The target is microtubule-associated proteins 1A/1B light chain 3C, from Pancrustacea.

Target sequence: MKLYEVKAEASRQQEVANIRSKFPNKIPVVVERYAKESTLPVLDKTKFLVPQELTMSQFVTILRNRMQLQSTMSFYLLVNNRSLVSLSRPLSEVYRECRDDDGFLYVTYASQEVFG

Starting minibinder: SEEKEEEAVKNGGGGFNSKKWVVLNPRTTKILIALIILKNKYFDSLPKKLKKKYEKQFKKLQNLLNDSETLKEARQASKEYAKLRKAVKKEQQ

Predicted structure:
């Protein structure tokens, strides 16, 4: 039995439970760089607490700004390794539909569409 | 509730490690988005000379908003944004 894998998920679940208790109006998001990405920078911090009313479009704007991207630079944000559905949707809706079983919303960024 | 969140970030309340997280404040995030729009819509279209006039202020405010974690910093950023917005829009008339 691999207890360290169970512990890691249980630890993430507990972290989310603690976060949701302290920040009930924020969404816990893990922002990861696409594994094959070579152009976009690596962020110094990957865990975000995002106001639930923020739209996906607004969140993209914040991430682009933190990466200091020029307006011509292509930037795609994928939820659960799929293309972003609608940029007008608030994170509360995306979270409810797409959160991981551990309670985090996982988001991947890339400089080009990665539909496979 | 914003004051409670600020205390949790400052004090690491209940095992929260604020150094590992980016905590977006609703107020400062709205100001930051407004600043980005101001830059894209008005500032970037200014002649090079006028861009140099305001470049330092934009950069300083952007950094302040990216790192802002307190109500005090959010209020300071709001005031500086209002001044910058007025100045930049006046240059466009």
């Amino acid at each position: 039995m691999k207890l360290y894998e169970v512990k890691a998920e249980a630890s993430r679940q507990q972290e989310v439970a603690n976060i949701r208790s302290k920040f009930p109006n924020k969404i816990p998001v893990v922002v990861e760089r696409y594994a094959k990405e070579s152009t976009l920078p690596v962020l110094d911090k990957t865990k975000f607490l995002v106001p639930q009313e923020l739209t996906m479009s607004q969140f993209v704007t914040i991430l682009r700004n933190r990466m200091q991207l020029q307006s011509t630079m292509s930037f795609y944000l994928l939820v659960n390794n799929r293309s972003l559905v609608s940029l007008s949707r608030p994170l509360s809706e995306v979270y409810r539909e797409c959160r991981d079983d551990d309670g985090f919303l996982y988001v991947t960024y890339a400089s080009q569409e990665v539909f496979g | 509730s914003e004051e409670k969140e600020e205390e949790a970030v400052k004090n690491g309340g209940g095992g929260f490690n604020s150094k590992k997280w980016v905590v977006l404040n609703p107020r400062t995030t709205k100001i930051l988005i407004a600043l980005i729009i101001l830059k894209n819509k008005y500032f970037d279209s200014l002649p090079k000379k006028l861009k140099k006039k305001y470049e330092k202020q934009f950069k300083k405010l952007q950094n302040l908003l990216n790192d802002s974690e307190t109500l005090k910093e959010a209020r300071q950023a709001s005031k500086e944004y209002a001044k910058l917005r007025k100045a930049v829009k006046k240059e466009q008339q």

All structures and outcomes here were predicted by computation at the binding interface, and none was measured.

## Candidate 1: Val22 to Ile

Let's begin with Val22 to Ile, in the binder's short strand. The valine rested against the target's Lys45, Phe48 and Arg66, and its backbone hydrogen-bonded to the backbone of target Lys47 and Leu49. The edit made little difference to predicted binding, so the starting design remained the baseline.

Isoleucine kept all of these contacts. The strand pairing ran through main-chain atoms and both residues are beta-branched, which probably made them interchangeable here.

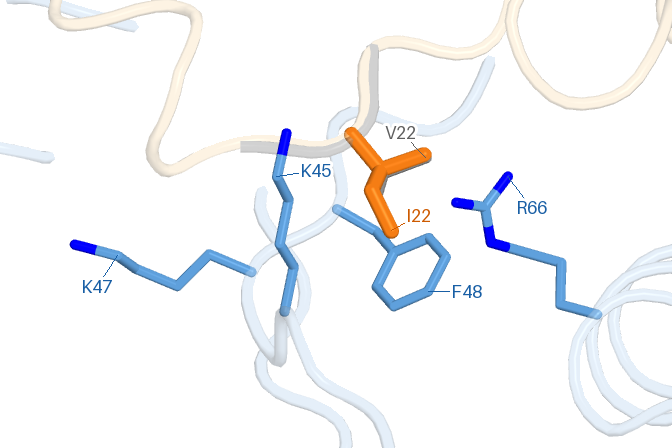
Binder Val22 to Ile beside target Lys45, Lys47, Phe48 and Arg66, with the old side chain in gray, the new one in orange and target residues in blue. Each close-up shows one of several predicted models, with close polar atoms joined by dashes; the discussion ignores those that don't recur across predictions.

## Candidate 2: Thr29 to Ser

Thr29, in the binder's second helix, lay against the target's Leu54 and Ile62 and was changed to Ser. The computed verdict was neutral, and the threonine stayed.

Lacking threonine's methyl group, serine only grazed those two residues. The lost packing was apparently too minor to matter much.

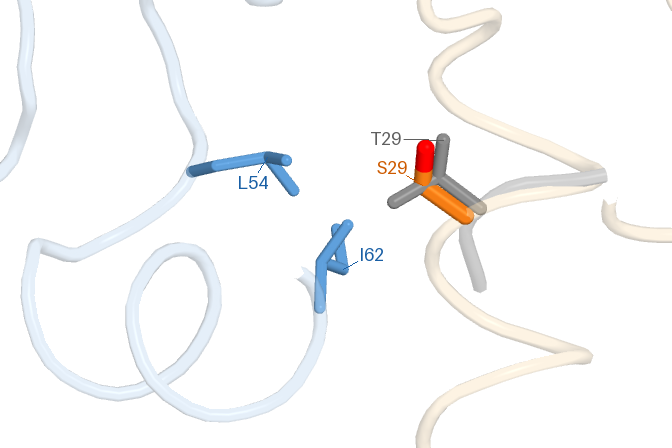
Binder Thr29 to Ser, with target Leu54 and Ile62.

## Candidate 3: Gly13 to Arg

Binder Gly13, a loop residue just within reach of the target's Lys22, became Arg. The variant was predicted to bind about as well as the baseline and was not kept.

Arginine made the same marginal contact. Since a long, charged side chain changed so little, this position probably had open solvent around it.

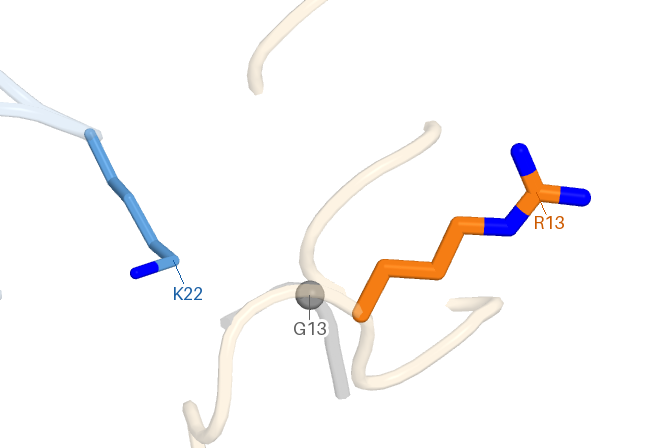
Binder Gly13 to Arg near target Lys22.

## Candidate 4: Leu24 to Trp

Leu24 in the binder's strand was replaced with Trp. The leucine had nestled among the target's Val50, Pro51, Phe59 and Ile62, with backbone hydrogen bonds to target Lys26 and Leu49. Modelled binding after the edit was about the same, and the baseline kept leucine.

Tryptophan preserved those contacts and also reached the target's Phe48, Leu54 and Leu63. Elsewhere, binder Asn66 lost a hydrogen bond to target Asn65. This hydrophobic pocket seemed able to take a much larger ring, but touching more residues brought no net benefit, perhaps because making room had a cost.

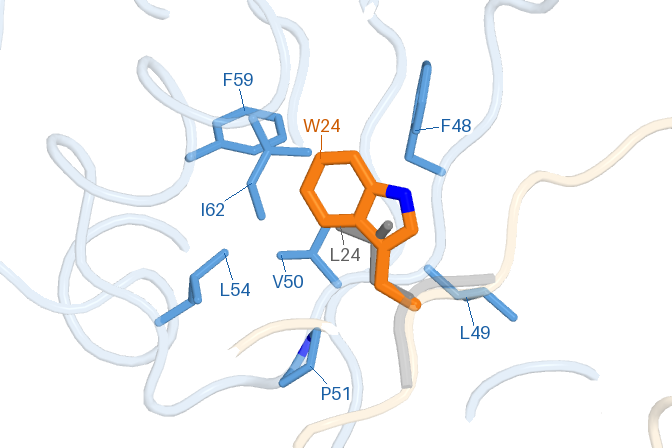
Binder Leu24 to Trp among target Phe48, Val50, Pro51, Leu54, Phe59 and Ile62.

## Candidate 5: Asn66 to Ser

Consider Asn66 to Ser, in the binder's third helix. The asparagine had a hydrogen bond to the target's Asn65 and a backbone hydrogen bond with target Arg66. The edit left predicted binding essentially unchanged and was set aside.

The shorter serine lost both bonds and only brushed target Asn65. Exposed polar groups can bond to water instead, which may explain why the loss cost so little.

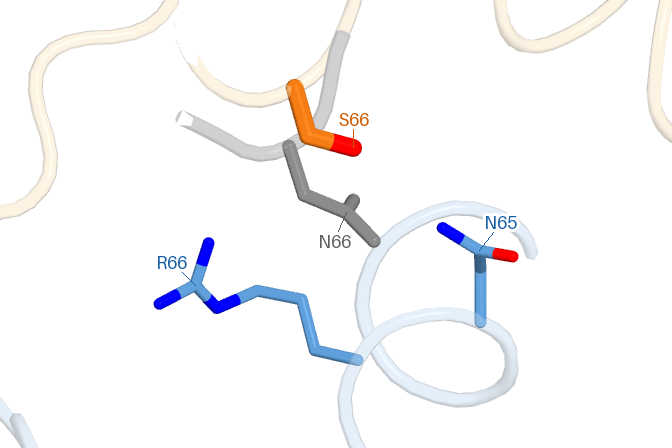
Binder Asn66 to Ser, with target Asn65 and Arg66.

## Candidate 6: Lys20 to Gln

Binder Lys20, in the loop before the strand, made only glancing contact with the target's Lys45 and Lys47. Changing it to Gln came out neutral in the prediction, so lysine stayed.

Glutamine was just as loosely engaged, although binder Ile33 picked up a contact with target Thr61. Removing a positive charge near two lysines might have eased repulsion, but the side chains were probably too exposed for that to count.

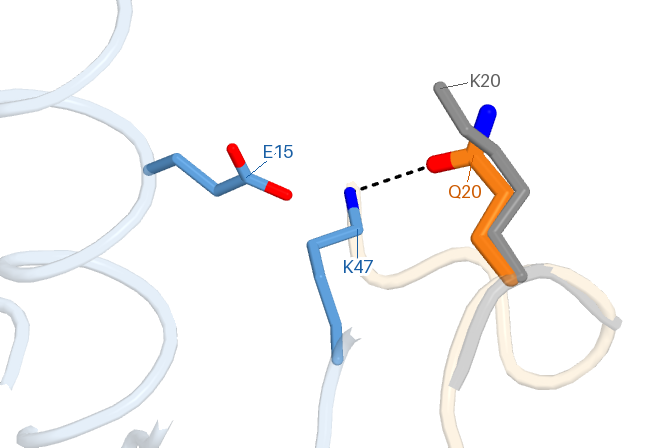
Binder Lys20 to Gln, with target Glu15 and Lys47.

## Candidate 7: Val23 to Tyr

Val23, in the middle of the binder's strand, touched the target's Lys26 and Leu49 and was changed to Tyr. This variant was predicted to bind better, and it became the baseline.

Tyrosine kept both contacts and extended to target Phe23. The likely reason for the gain was that its ring could meet an aromatic neighbour beyond valine's reach while still lying along the lysine.

The surroundings also shifted. Binder Glu5 gained packing against target Lys26, and binder Gly14 and Ser18 gained backbone hydrogen bonds with target Ile19 and Lys45, respectively. Binder Lys19 and Leu24 lost theirs to target Lys45 and Lys26, so the ring contact may not have been the whole story.

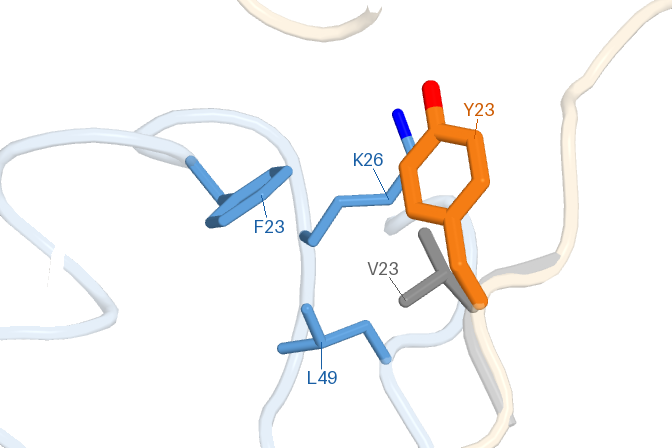
Binder Val23 to Tyr beside target Phe23, Lys26 and Leu49.

## Candidate 8: Asn25 to Met

Asn25, which linked the binder's strand to its second helix and scarcely reached target Pro51, became Met. Computed binding after the edit was stronger, and Met25 joined Tyr23 in the baseline.

Methionine also only skimmed target Pro51, and binder Pro26 lost a contact with target Lys26. The contacts did not explain this improvement.

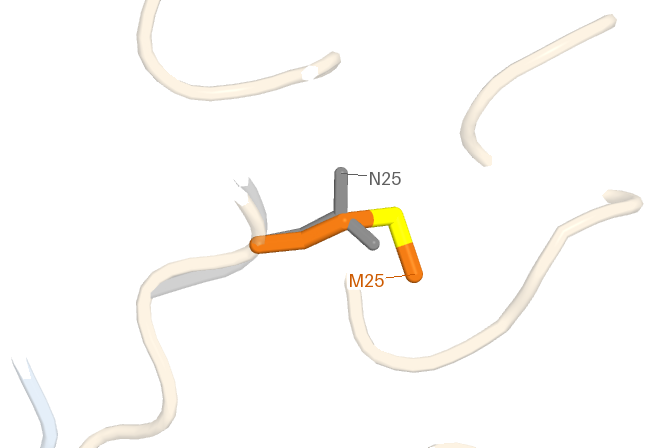
Binder Asn25 to Met, with no target residue close enough to be drawn.

## Candidate 9: Lys20 to Asp

Now take Lys20 to Asp, a charge reversal at a binder position on the fringe of the target's Lys45, Thr46 and Lys47. It had no appreciable effect on predicted binding and was not carried forward.

Aspartate stayed on the same fringe and formed no salt bridge. Positive, neutral and negative side chains had now fared alike here, suggesting that charge at this position mattered little.

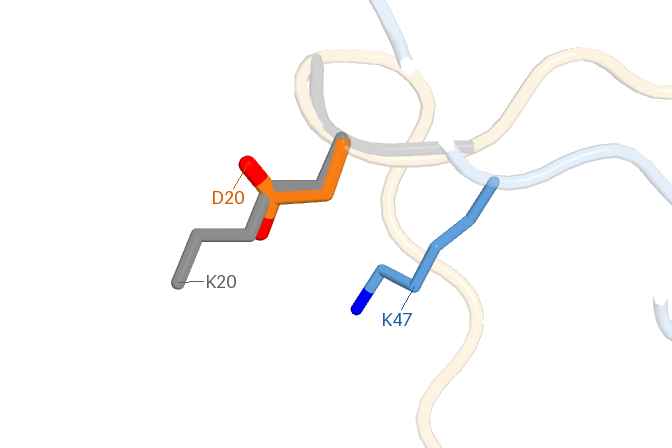
Binder Lys20 to Asp near target Lys47.

## Candidate 10: Ser78 to Ala

Ser78, in the binder's fourth helix, had no consistent contact with the target and was changed to Ala. The computed verdict was a gain, and Ala78 entered the baseline.

Alanine made no lasting contact either, so the interface offered no direct explanation. Alanine favors helices more than serine does and may have steadied the binder's fold, though that is only an inference.

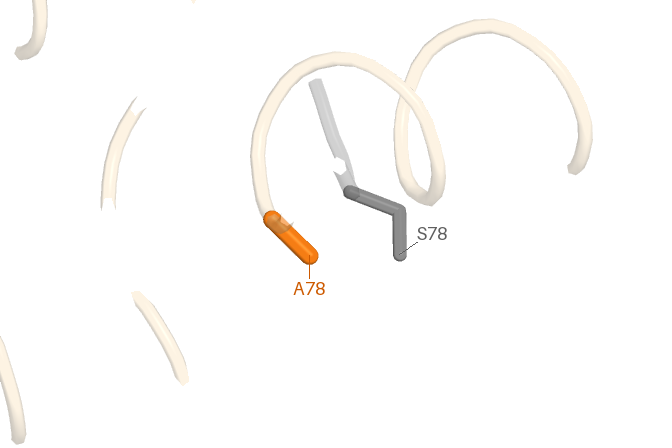
Binder Ser78 to Ala, with the old binder laid onto the new pose and no target residue near enough to draw.

## Candidate 11: Pro26 to Arg

Binder Pro26 sat at the start of the second helix, against the target's Pro51, and was replaced with Arg. The variant was predicted to bind far worse, so proline was retained.

The binder could no longer be placed reliably on the target, leaving no new contacts to interpret. Proline restricts the backbone and offers a compact nonpolar surface. A flexible, charged residue may have lost both that packing and the geometry between strand and helix.

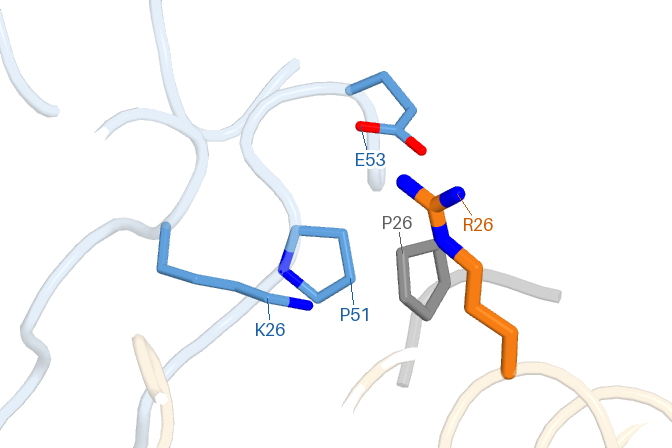
Binder Pro26 to Arg, laid onto the earlier design's pose, with target Lys26, Pro51 and Glu53.

## Candidate 12: Val22 to Ile

Binder Val22 to Ile was tried again, now on the baseline carrying Tyr23, Met25 and Ala78. The valine still touched the target's Lys45, Phe48 and Arg66 and paired with the backbone of target Lys47 and Leu49. Expected binding afterwards was about the same, and valine stayed.

Isoleucine again reproduced every contact. Its extra carbon apparently found nothing useful to do in either background.

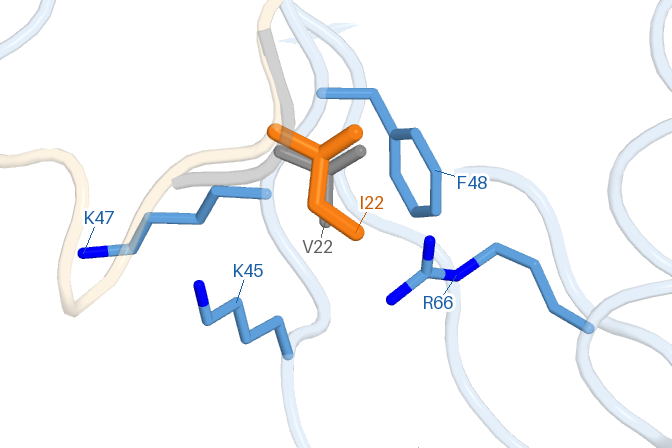
Binder Val22 to Ile, with target Lys45, Lys47, Phe48 and Arg66.

## Candidate 13: Asn40 to Leu

Let's look at Asn40 to Leu, in the binder's second helix, where asparagine had only a faint contact with target Ser71. The edit severely hurt predicted binding and was rejected.

No dependable bound arrangement emerged, and so faint a contact did not account for so large a loss. The asparagine may have supported the binder's own structure or suited a polar environment that leucine did not.

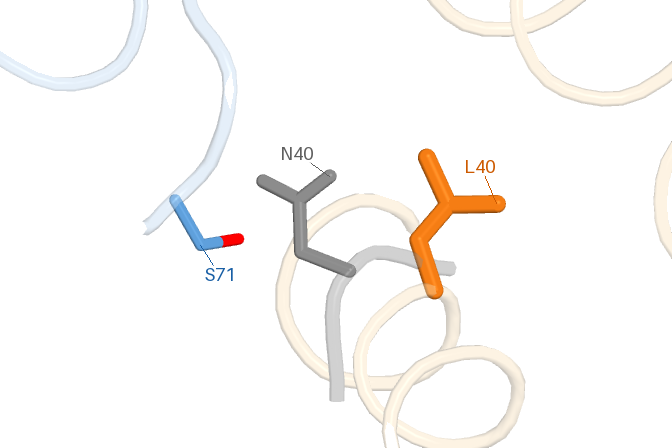
Binder Asn40 to Leu, laid onto the earlier design's pose, near target Ser71.

## Candidate 14: Phe16 to Ile

Phe16, in the binder's loop, covered the target's Ile19, Phe23 and Leu49 and was changed to Ile. The prediction came back neutral, and the baseline kept phenylalanine.

Isoleucine held on to target Ile19 alone. Binder Leu24 also lost its contact with target Pro51, while binder Lys30 gained one with target Glu53. Binder Tyr23 touched target Phe23 and Leu49 as well, which may have made the phenylalanine ring partly redundant.

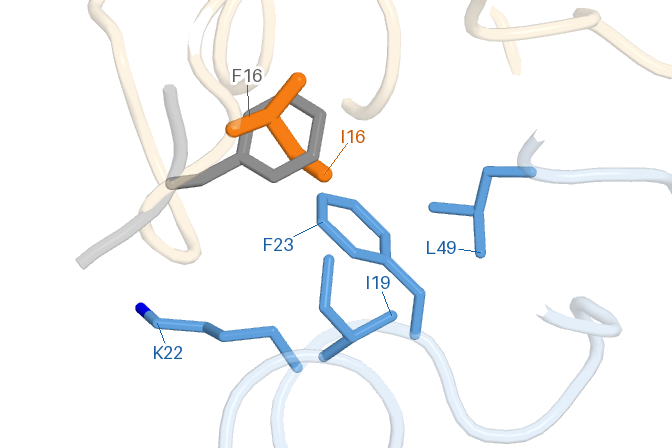
Binder Phe16 to Ile, with target Ile19, Lys22, Phe23 and Leu49.

## Candidate 15: Pro26 to Glu

Binder Pro26, still resting on the target's Pro51, was this time changed to Glu. The variant was expected to bind far worse and was dropped.

As with arginine, the model gave no trustworthy placement. Opposite charges had both failed, so the likelier cause was the loss of proline's shape and rigidity, although no uncharged replacement was tried.

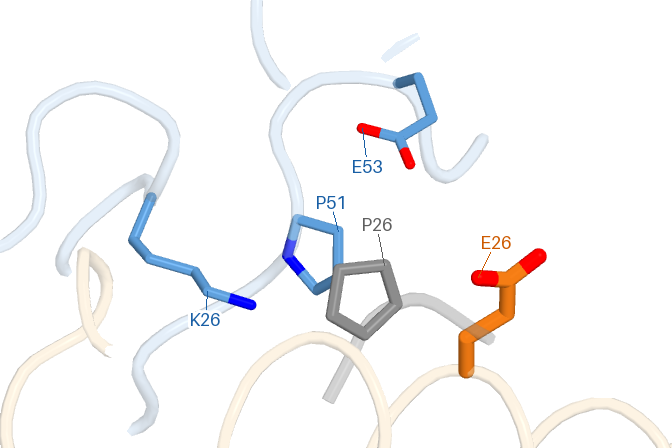
Binder Pro26 to Glu, laid onto the earlier design's pose, with target Lys26, Pro51 and Glu53.

## Candidate 16: Asn66 to Lys

Binder Asn66 became Lys. In this baseline the asparagine lay against the target's Asn65 and Arg66, hydrogen-bonding to both backbones and to the Asn65 side chain. Predicted binding after the edit was about the same, so asparagine stayed.

Lysine traded that network for a contact with target Gln68. Binder Gln62 lost its hydrogen bonds to target Asn65, and binder Asn63 lost its bond to target Gln68. In return, binder Leu65 gained a backbone hydrogen bond to target Asn65, and binder Leu24 touched target Ile62. Together with the serine result, this suggested a polar edge that could rearrange at little cost.

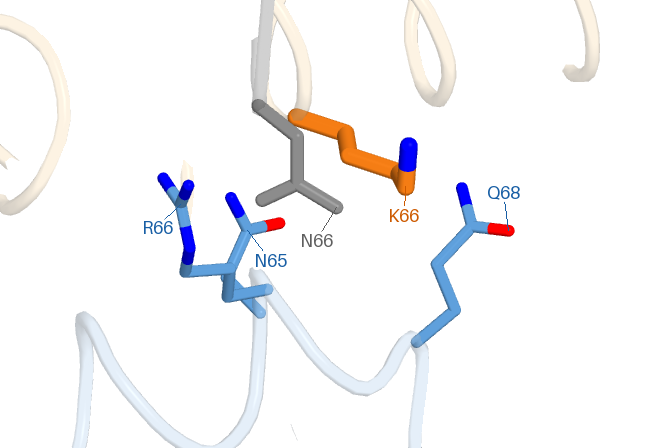
Binder Asn66 to Lys beside target Asn65, Arg66 and Gln68.

## Candidate 17: Asn63 to Thr

Turn to Asn63 to Thr, in the binder's third helix, where asparagine hydrogen-bonded to target Gln68. The edit did not noticeably alter predicted binding and was not adopted.

Threonine kept a hydrogen bond to the same residue, and binder Lys30 gained a contact with target Glu53. One small polar side chain apparently stood in for another.

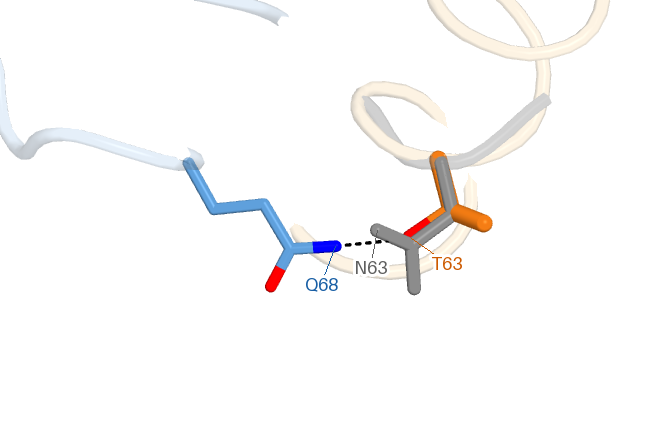
Binder Asn63 to Thr, with target Gln68.

## The best design and what the target favors

The best design overall was candidate 10, which carried Val23 to Tyr, Asn25 to Met and Ser78 to Ala. It was predicted to bind far better than the start, with a confidently modelled interface.

Final sequence: SEEKEEEAVKNGGGGFNSKKWVYLMPRTTKILIALIILKNKYFDSLPKKLKKKYEKQFKKLQNLLNDSETLKEARQAAKEYAKLRKAVKKEQQ

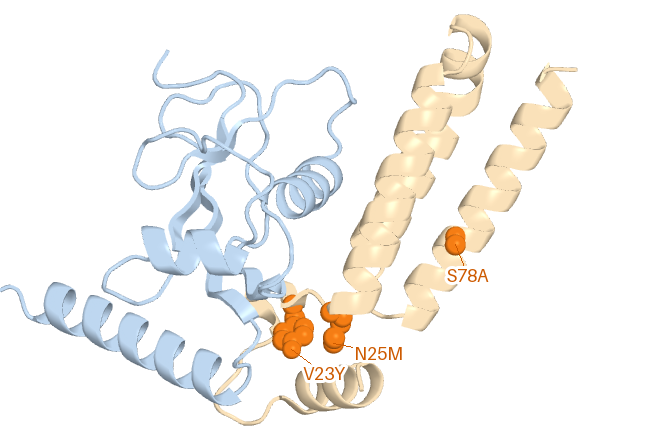
The whole final complex, with the target in pale blue, the binder in pale orange and the side chains that differ from the start as orange spheres.

The predictions favored a binder whose short strand, residues 22 to 24, paired with the backbone of target Lys47 and Leu49, with a hydrophobic anchor at each end. Binder Trp21 sat among target Ile19, Pro28, Leu49 and Phe104 and hydrogen-bonded to target Glu15, though no edit tested its importance. Binder Leu24 met target Val50, Pro51 and Phe59, where tryptophan did no better. Between the anchors, Val or Ile served at position 22, and position 23 did better with a tyrosine that reached target Phe23.

Beyond the strand, binder Thr29, Ile33 and Ile36 covered the target surface from Leu54 to Asn65. The predictions preferred Met at binder position 25 and Ala at 78, for reasons the contacts did not show. They were indifferent to the edits tried at binder positions 13, 16, 20 and 29, and to polar swaps at 63 and 66.

The edits to avoid, on these predictions, were charged replacements for binder Pro26 and leucine in place of binder Asn40. Both residues touched little of the target, yet changing them caused the largest computed losses.